A tyrosine on an exposed strand stands out in this site on large ribosomal subunit protein uL18 from Deinococcus radiodurans. The binder is an antibody Fv. All structures and binding outcomes here come from computation, not measurement.

Target: ATATTIRRKLRTRRKVRTTTAASGRLRLSVYRSSKHIYAQIIDDSRGQTLAAASSAALKSGNKTDTAAAVGKALAAAAAEKGIKQVVFDRGSYKYHGRVKALADAAREGGLDF

Starting Fv: VH: QVQLQESGPGLVKPSETLSLTCTVSGFSVSDYNWHWVRQAPGKGLEWLGVIQKSGRTYYNTPFTSRLTISVDTSKNQFSLKLSSVTAADTAVYYCAREFEKPFDHWGQGTLVTVSS VL: EIVLTQSPDFQSVTPKEKVTITCRASQSVFFFLHWYQQKPDQSPKLLIKHADELESGIPSRFSGSGSGTDFTLTINSLEAEDAATYYCQQSFDSPSTFGQGTKLEIK

Structure prediction before any mutation:
Amino acid sequence: ATATTIRRKLRTRRKVRTTTAASGRLRLSVYRSSKHIYAQIIDDSRGQTLAAASSAALKSGNKTDTAAAVGKALAAAAAEKGIKQVVFDRGSYKYHGRVKALADAAREGGLDF
Amino acid sequence: QVQLQESGPGLVKPSETLSLTCTVSGFSVSDYNWHWVRQAPGKGLEWLGVIQKSGRTYYNTPFTSRLTISVDTSKNQFSLKLSSVTAADTAVYYCAREFEKPFDHWGQGTLVTVSS
Amino acid sequence: EIVLTQSPDFQSVTPKEKVTITCRASQSVFFFLHWYQQKPDQSPKLLIKHADELESGIPSRFSGSGSGTDFTLTINSLEAEDAATYYCQQSFDSPSTFGQGTKLEIK
Repeated sequence: ATATTIRRKLRTRRKVRTTTAASGRLRLSVYRSSKHIYAQIIDDSRGQTLAAASSAALKSGNKTDTAAAVGKALAAAAAEKGIKQVVFDRGSYKYHGRVKALADAAREGGLDF
Repeated sequence: QVQLQESGPGLVKPSETLSLTCTVSGFSVSDYNWHWVRQAPGKGLEWLGVIQKSGRTYYNTPFTSRLTISVDTSKNQFSLKLSSVTAADTAVYYCAREFEKPFDHWGQGTLVTVSS
Repeated sequence: EIVLTQSPDFQSVTPKEKVTITCRASQSVFFFLHWYQQKPDQSPKLLIKHADELESGIPSRFSGSGSGTDFTLTINSLEAEDAATYYCQQSFDSPSTFGQGTKLEIK
């Protein structure tokens, strides 16, 4: 088997997702304004927020640095509740800038999406 | 530019079904979450429920057995049905658009009176 | 469900004075707290979103502050047209809830 064949096989194994909770998938929802960026992990089966973070208490450097801090804080809050797998919901925002910085930091903090 | 307008009967008999429609202009009803809120005469605002753009609905606890919220994309409308009404359901009914969580647009409201 | 308690229920105020209205949540709602103004026989109008963000078209004399459980709406120089009932609303969890309202009258 070639190295390319081995990498393709490993990619296929990574596509196997862990089982979602019987009540549905948890959703990482992001929104931003000129002042703030916010994120929630929502259990849509109940309309309940399980973890959240926002930029007002977490300002760190420029707006992109602050977005990363929010992502890190969200991941830490999620870890305390045993949450690992989510579906990322960027809404109408492009996956770019502050939204991307938040998402990257959340992944680095242990969220899988 | 964005406008929401409630319509439906202003008088409903006890035990019947209250049925209201909110007509949306300026935006597609498919793109947002839509709420119903009511206000009994002289009282505060009471949240009834939401239909999300995903089609998912959430209803306030006292209304879970009586309330249905639905969307008609071909008419750009969403609707409320509240069954088995009593005098306690007399109120002004508002439809509202959710944008980034708060309700940024509201209809003008329609008074529904439940009386024999 | 999350209960929002506003204070005061009623306030009679003189034009050009500063007015403060508070909203206390029974549990943390982070910044998912919004303020509405409702004049007699009118629909509610969004004033402040996410605790401290002024809605477009709202006069700068209105401001909001707070996070978690304690929130404040401030009108820095009251105008006669500000006579209305003010409501806070949380959008953190279903069901969404409103405070009981604060009625402002002008002396």

That tyrosine, Tyr38, initially lies against VL Phe31, VL Phe32 and VL His50. Binder residues are labelled VH or VL and numbered sequentially along each chain; unlabelled numbered residues are the target's. Each mutant derives from the baseline, the best design so far.

## Mutant 1

Modelling ranks glutamine in place of VH Asp31, with tyrosine in place of VH Lys53, slightly above the baseline. Neither original residue makes steady contact. The glutamine meets Leu10 and the tyrosine lies against Arg13 and Arg17, plausibly because rings pack well against arginine. Both are kept.

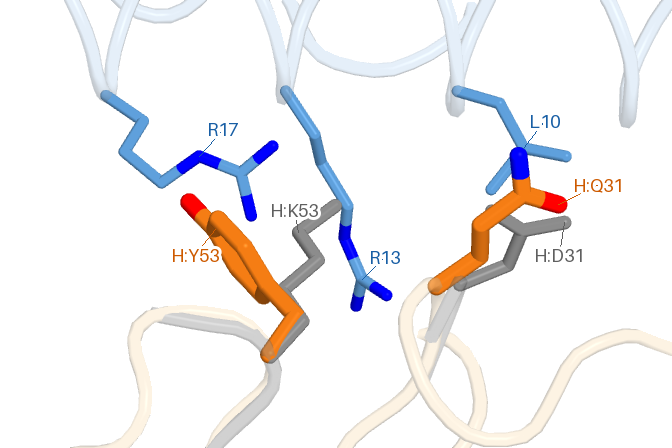
Glutamine replacing VH Asp31 and tyrosine replacing VH Lys53 (old gray, new orange), with target Leu10, Arg13 and Arg17 (blue). Throughout, dashed lines are the polar contacts of just the one model drawn; the text follows the consensus of the predictions, so the two can differ.

## Mutant 2

The binder with serine in place of VL Asp52 and lysine in place of VL Phe92 is predicted to be far stronger. Serine gives up a hydrogen bond to His36, while lysine trades ring packing for additional backbone hydrogen bonding with Thr49. The pose shifts. Closer pairing with this strand may explain the gain, though neither substitution is isolated. Both carry forward.

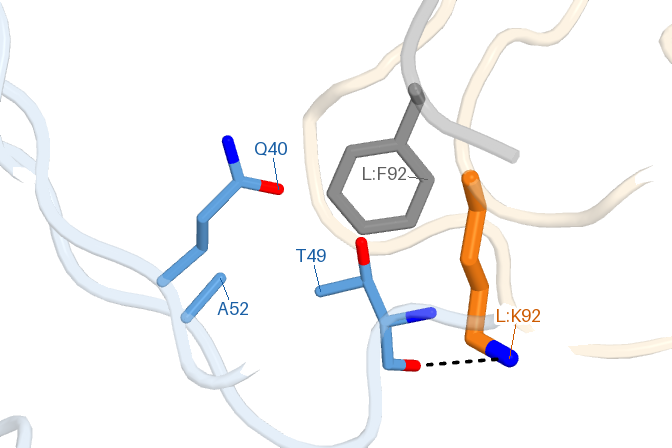
Lysine replacing VL Phe92, with Gln40, Thr49 and Ala52.

## Mutant 3

Methionine in place of VL Phe31 reduces predicted binding. It touches the same residues, Tyr38 and Ala52 through Ser54, so contacts alone do not explain the loss. A rigid ring may cover this surface better than a flexible chain. Phenylalanine stays.

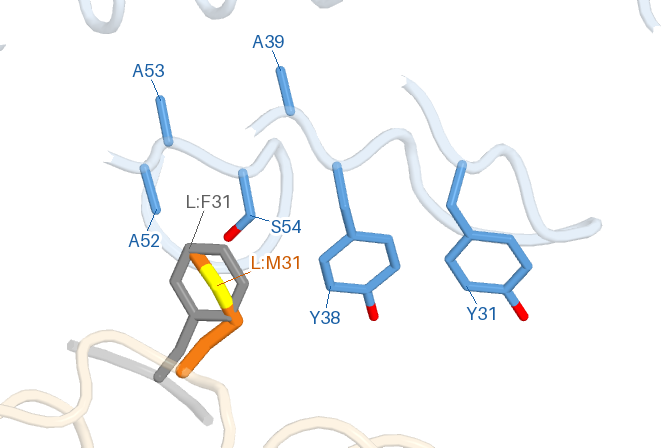
Methionine replacing VL Phe31, with Tyr38 and Ala52 through Ser54.

## Mutant 4

For tyrosine in place of VH Glu100 and serine in place of VL His50, the prediction is essentially unchanged binding. Tyrosine packs against Tyr31, as glutamate does. Serine retains Tyr38 but loses Tyr31, a loss that new hydrogen bonds elsewhere may offset. Neither is kept.

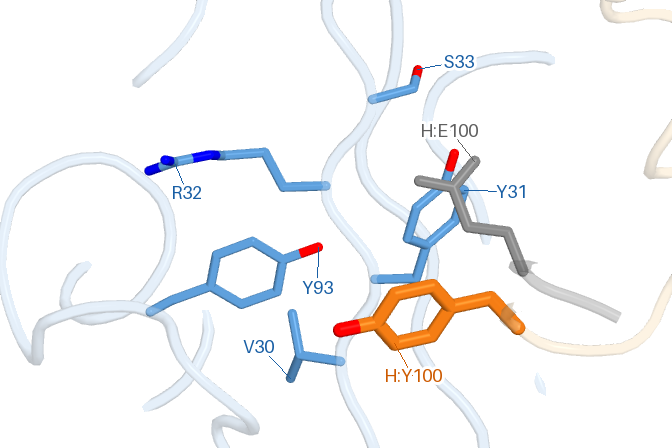
Tyrosine replacing VH Glu100, with Tyr31 and Tyr93.

## Mutant 5

Computation puts histidine in place of VH Lys101 slightly above the baseline. Lysine only grazes the target, whereas histidine rests against Tyr31 and hydrogen-bonds to Gln40. A compact polar ring seems suited to these aromatic and amide neighbours. Histidine joins the baseline.

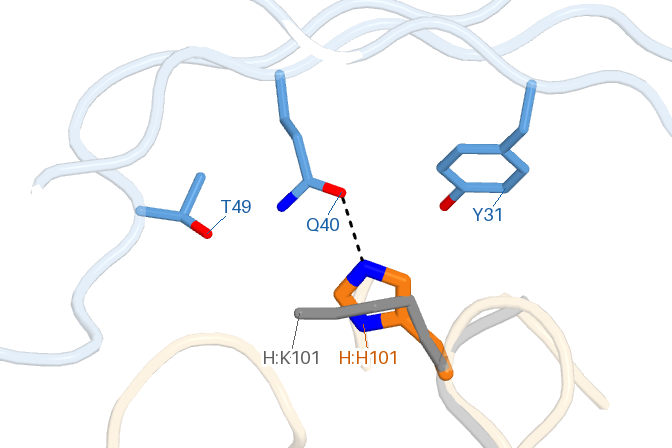
Histidine replacing VH Lys101, with Tyr31, Gln40 and Thr49.

## Mutant 6

With tryptophan in place of VH His101 and serine in place of VL His50, the binder is predicted to match the baseline. Tryptophan preserves the Tyr31 and Gln40 contacts and adds Tyr38, while serine again loses Tyr31. These effects may cancel, and the baseline stands.

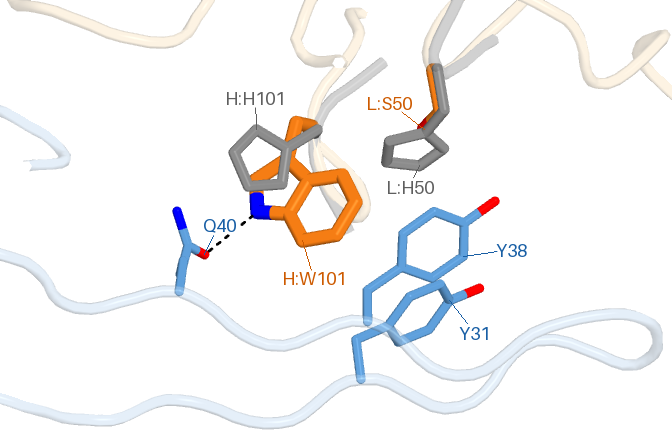
Tryptophan replacing VH His101 and serine replacing VL His50, with Tyr31, Tyr38 and Gln40.

## Mutant 7

Threonine in place of VL Phe31, with tyrosine in place of VL Glu53, weakens modelled binding. Threonine reaches only Ala56, and tyrosine exchanges hydrogen bonds to Ser33 and Tyr38 for packing around His36. The pose shifts. Losing the phenylalanine ring probably contributes, and both are dropped.

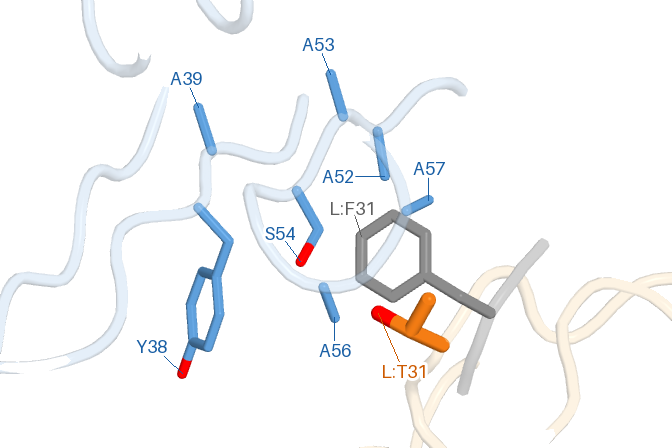
Threonine replacing VL Phe31, with Tyr38, Ala52 and Ala56.

## Mutant 8

The net result of proline in place of VH His101 and asparagine in place of VL Asp93 is slightly poorer predicted binding. Proline, which cannot donate hydrogen bonds, loses Tyr31 and Gln40. Asparagine still touches Gln48 but no longer bonds to the Thr49 backbone. Either could be responsible; neither is retained.

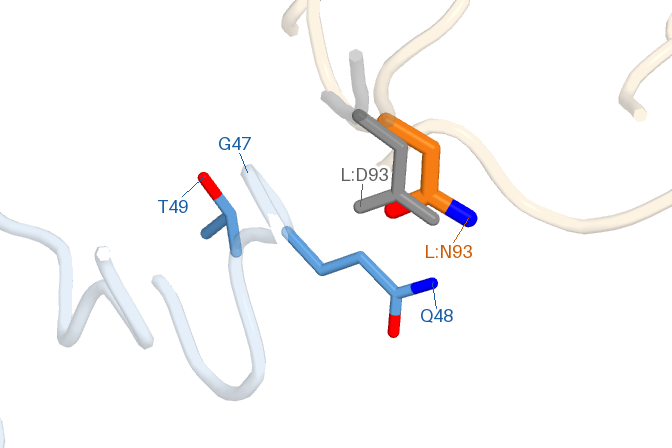
Asparagine replacing VL Asp93, with Gly47, Gln48 and Thr49.

## Mutant 9

Modelling ranks tyrosine in place of both VH Gln31 and VL His50 level with the baseline. The VH tyrosine turns a marginal contact into packing against Ile6, Arg7 and Leu10. The VL tyrosine keeps histidine's packing but not its hydrogen bond to Tyr31. Gains and losses apparently balance, and neither is adopted.

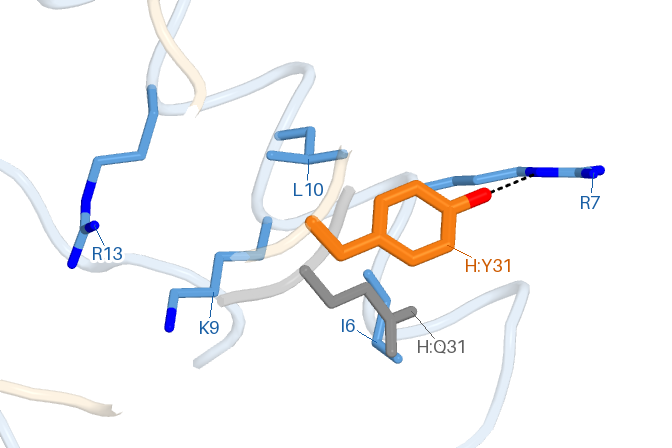
Tyrosine replacing VH Gln31, with Ile6, Arg7 and Leu10.

## Mutant 10

The binder with lysine in place of VH His101 and leucine in place of VL Phe32 has comparable predicted strength. Lysine forfeits the Tyr31 packing and Gln40 bond, while leucine keeps Gln40 and Thr49 but loses Ala52. New VH contacts with Leu10 and Arg14 may compensate. The baseline remains.

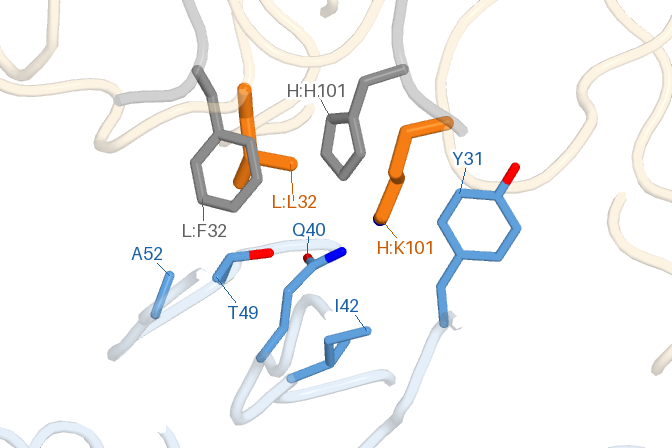
Leucine replacing VL Phe32 and lysine replacing VH His101, with Tyr31, Gln40 and Thr49.

## Mutant 11

Tyrosine in place of VH Ser30, with phenylalanine in place of VH Glu100, lowers expected binding. Tyrosine adds packing against Leu10 and Arg13. Phenylalanine gains Tyr38 and Gln40 but cannot keep glutamate's hydrogen bond to Tyr93. Tyr31 also loses its VH His101 packing and VL His50 bond, suggesting crowding. Both are discarded.

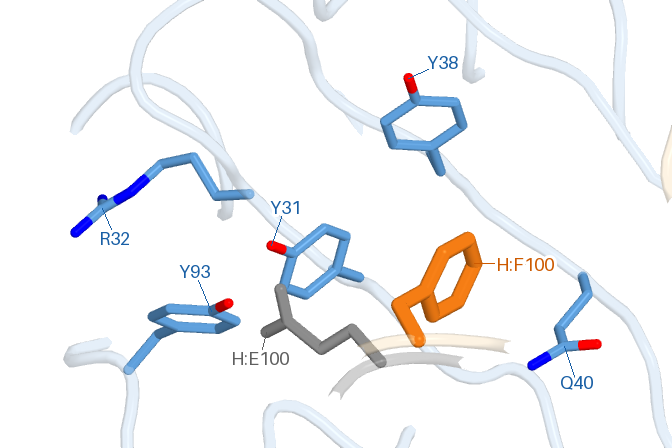
Phenylalanine replacing VH Glu100, with Tyr31, Tyr38, Gln40 and Tyr93.

## Mutant 12

Computation puts threonine in place of VL Glu53 about even with the baseline. The shorter side chain keeps the hydrogen bond to Tyr38 and loses the one to Ser33, which therefore appears dispensable. Glutamate stays.

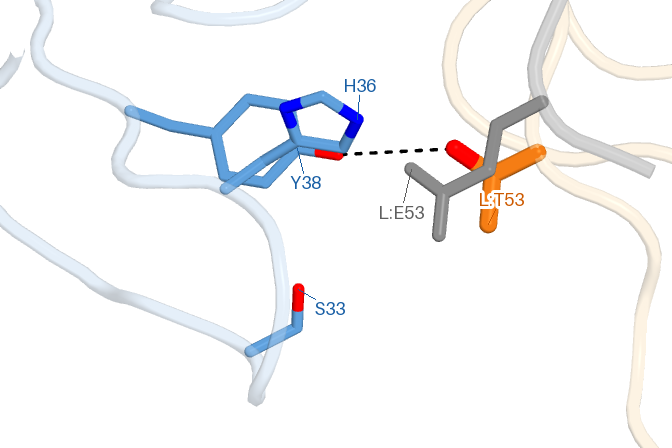
Threonine replacing VL Glu53, with Ser33, His36 and Tyr38.

## Mutant 13

Tryptophan in place of VH Glu100, with histidine in place of VL Phe31, reduces predicted binding. Tryptophan packs more widely but lacks the Tyr93 bond, and VH His101 and VL His50 both lose Tyr31. The new, more polar histidine loses Ala52 and Ala53. Either substitution may be costly, and neither is kept.

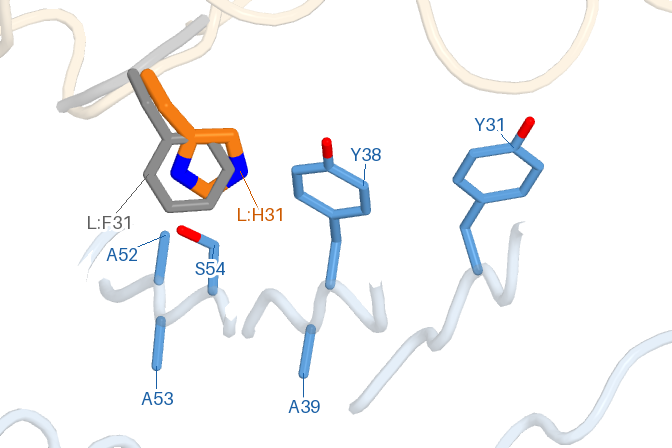
Histidine replacing VL Phe31, with Tyr38 and Ala52 through Ser54.

## Mutant 14

For glutamine in place of VH Ser54, the prediction is essentially unaffected binding. A backbone hydrogen bond to Arg17 gives way to packing against Thr18, seemingly an even exchange. Serine stays.

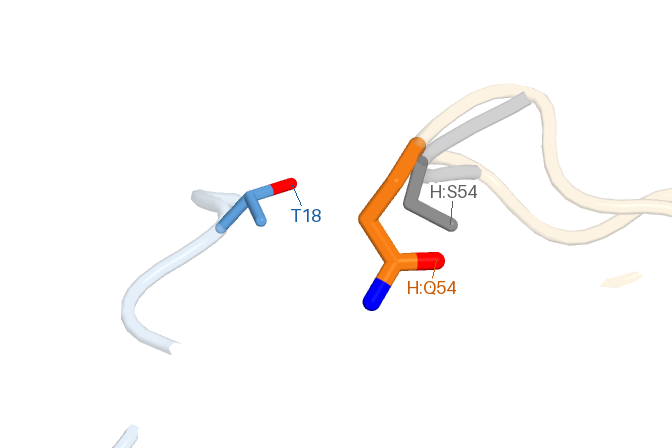
Glutamine replacing VH Ser54, with Thr18.

## Final design

The best design is mutant 5, predicted to bind far better than the start. It carries VH Gln31, VH Tyr53, VH His101, VL Ser52 and VL Lys92.

Final Fv: VH: QVQLQESGPGLVKPSETLSLTCTVSGFSVSQYNWHWVRQAPGKGLEWLGVIQYSGRTYYNTPFTSRLTISVDTSKNQFSLKLSSVTAADTAVYYCAREFEHPFDHWGQGTLVTVSS VL: EIVLTQSPDFQSVTPKEKVTITCRASQSVFFFLHWYQQKPDQSPKLLIKHASELESGIPSRFSGSGSGTDFTLTINSLEAEDAATYYCQQSKDSPSTFGQGTKLEIK

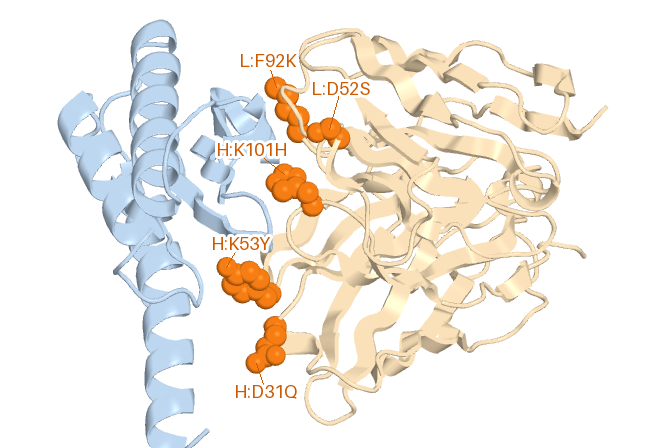
The final complex, with target pale blue, binder pale orange and substituted side chains as orange spheres.

The predictions favor hydrogen bonding from VL positions 92 to 94 to the backbone of Gly47 and Thr49; the largest gain comes with VL Lys92 and VL Ser52 together. They also favor hydrophobic side chains at VL 30 to 32 across the strands, especially VL Phe31, and a hydrogen-bonding ring at VH 101 beside Tyr31 and Gln40. VH Tyr53 meets the helix at Arg13, while VH Arg56 and VH Tyr58, never varied, contact Asp44. VL 50, VL 53 and VH 54 tolerate some variation.

The predictions argue against replacing VL Phe31. Less certainly, because the substitutions come in pairs, they disfavor proline at VH 101 and phenylalanine or tryptophan at VH 100, where extra packing accompanies the loss of existing contacts with Tyr31.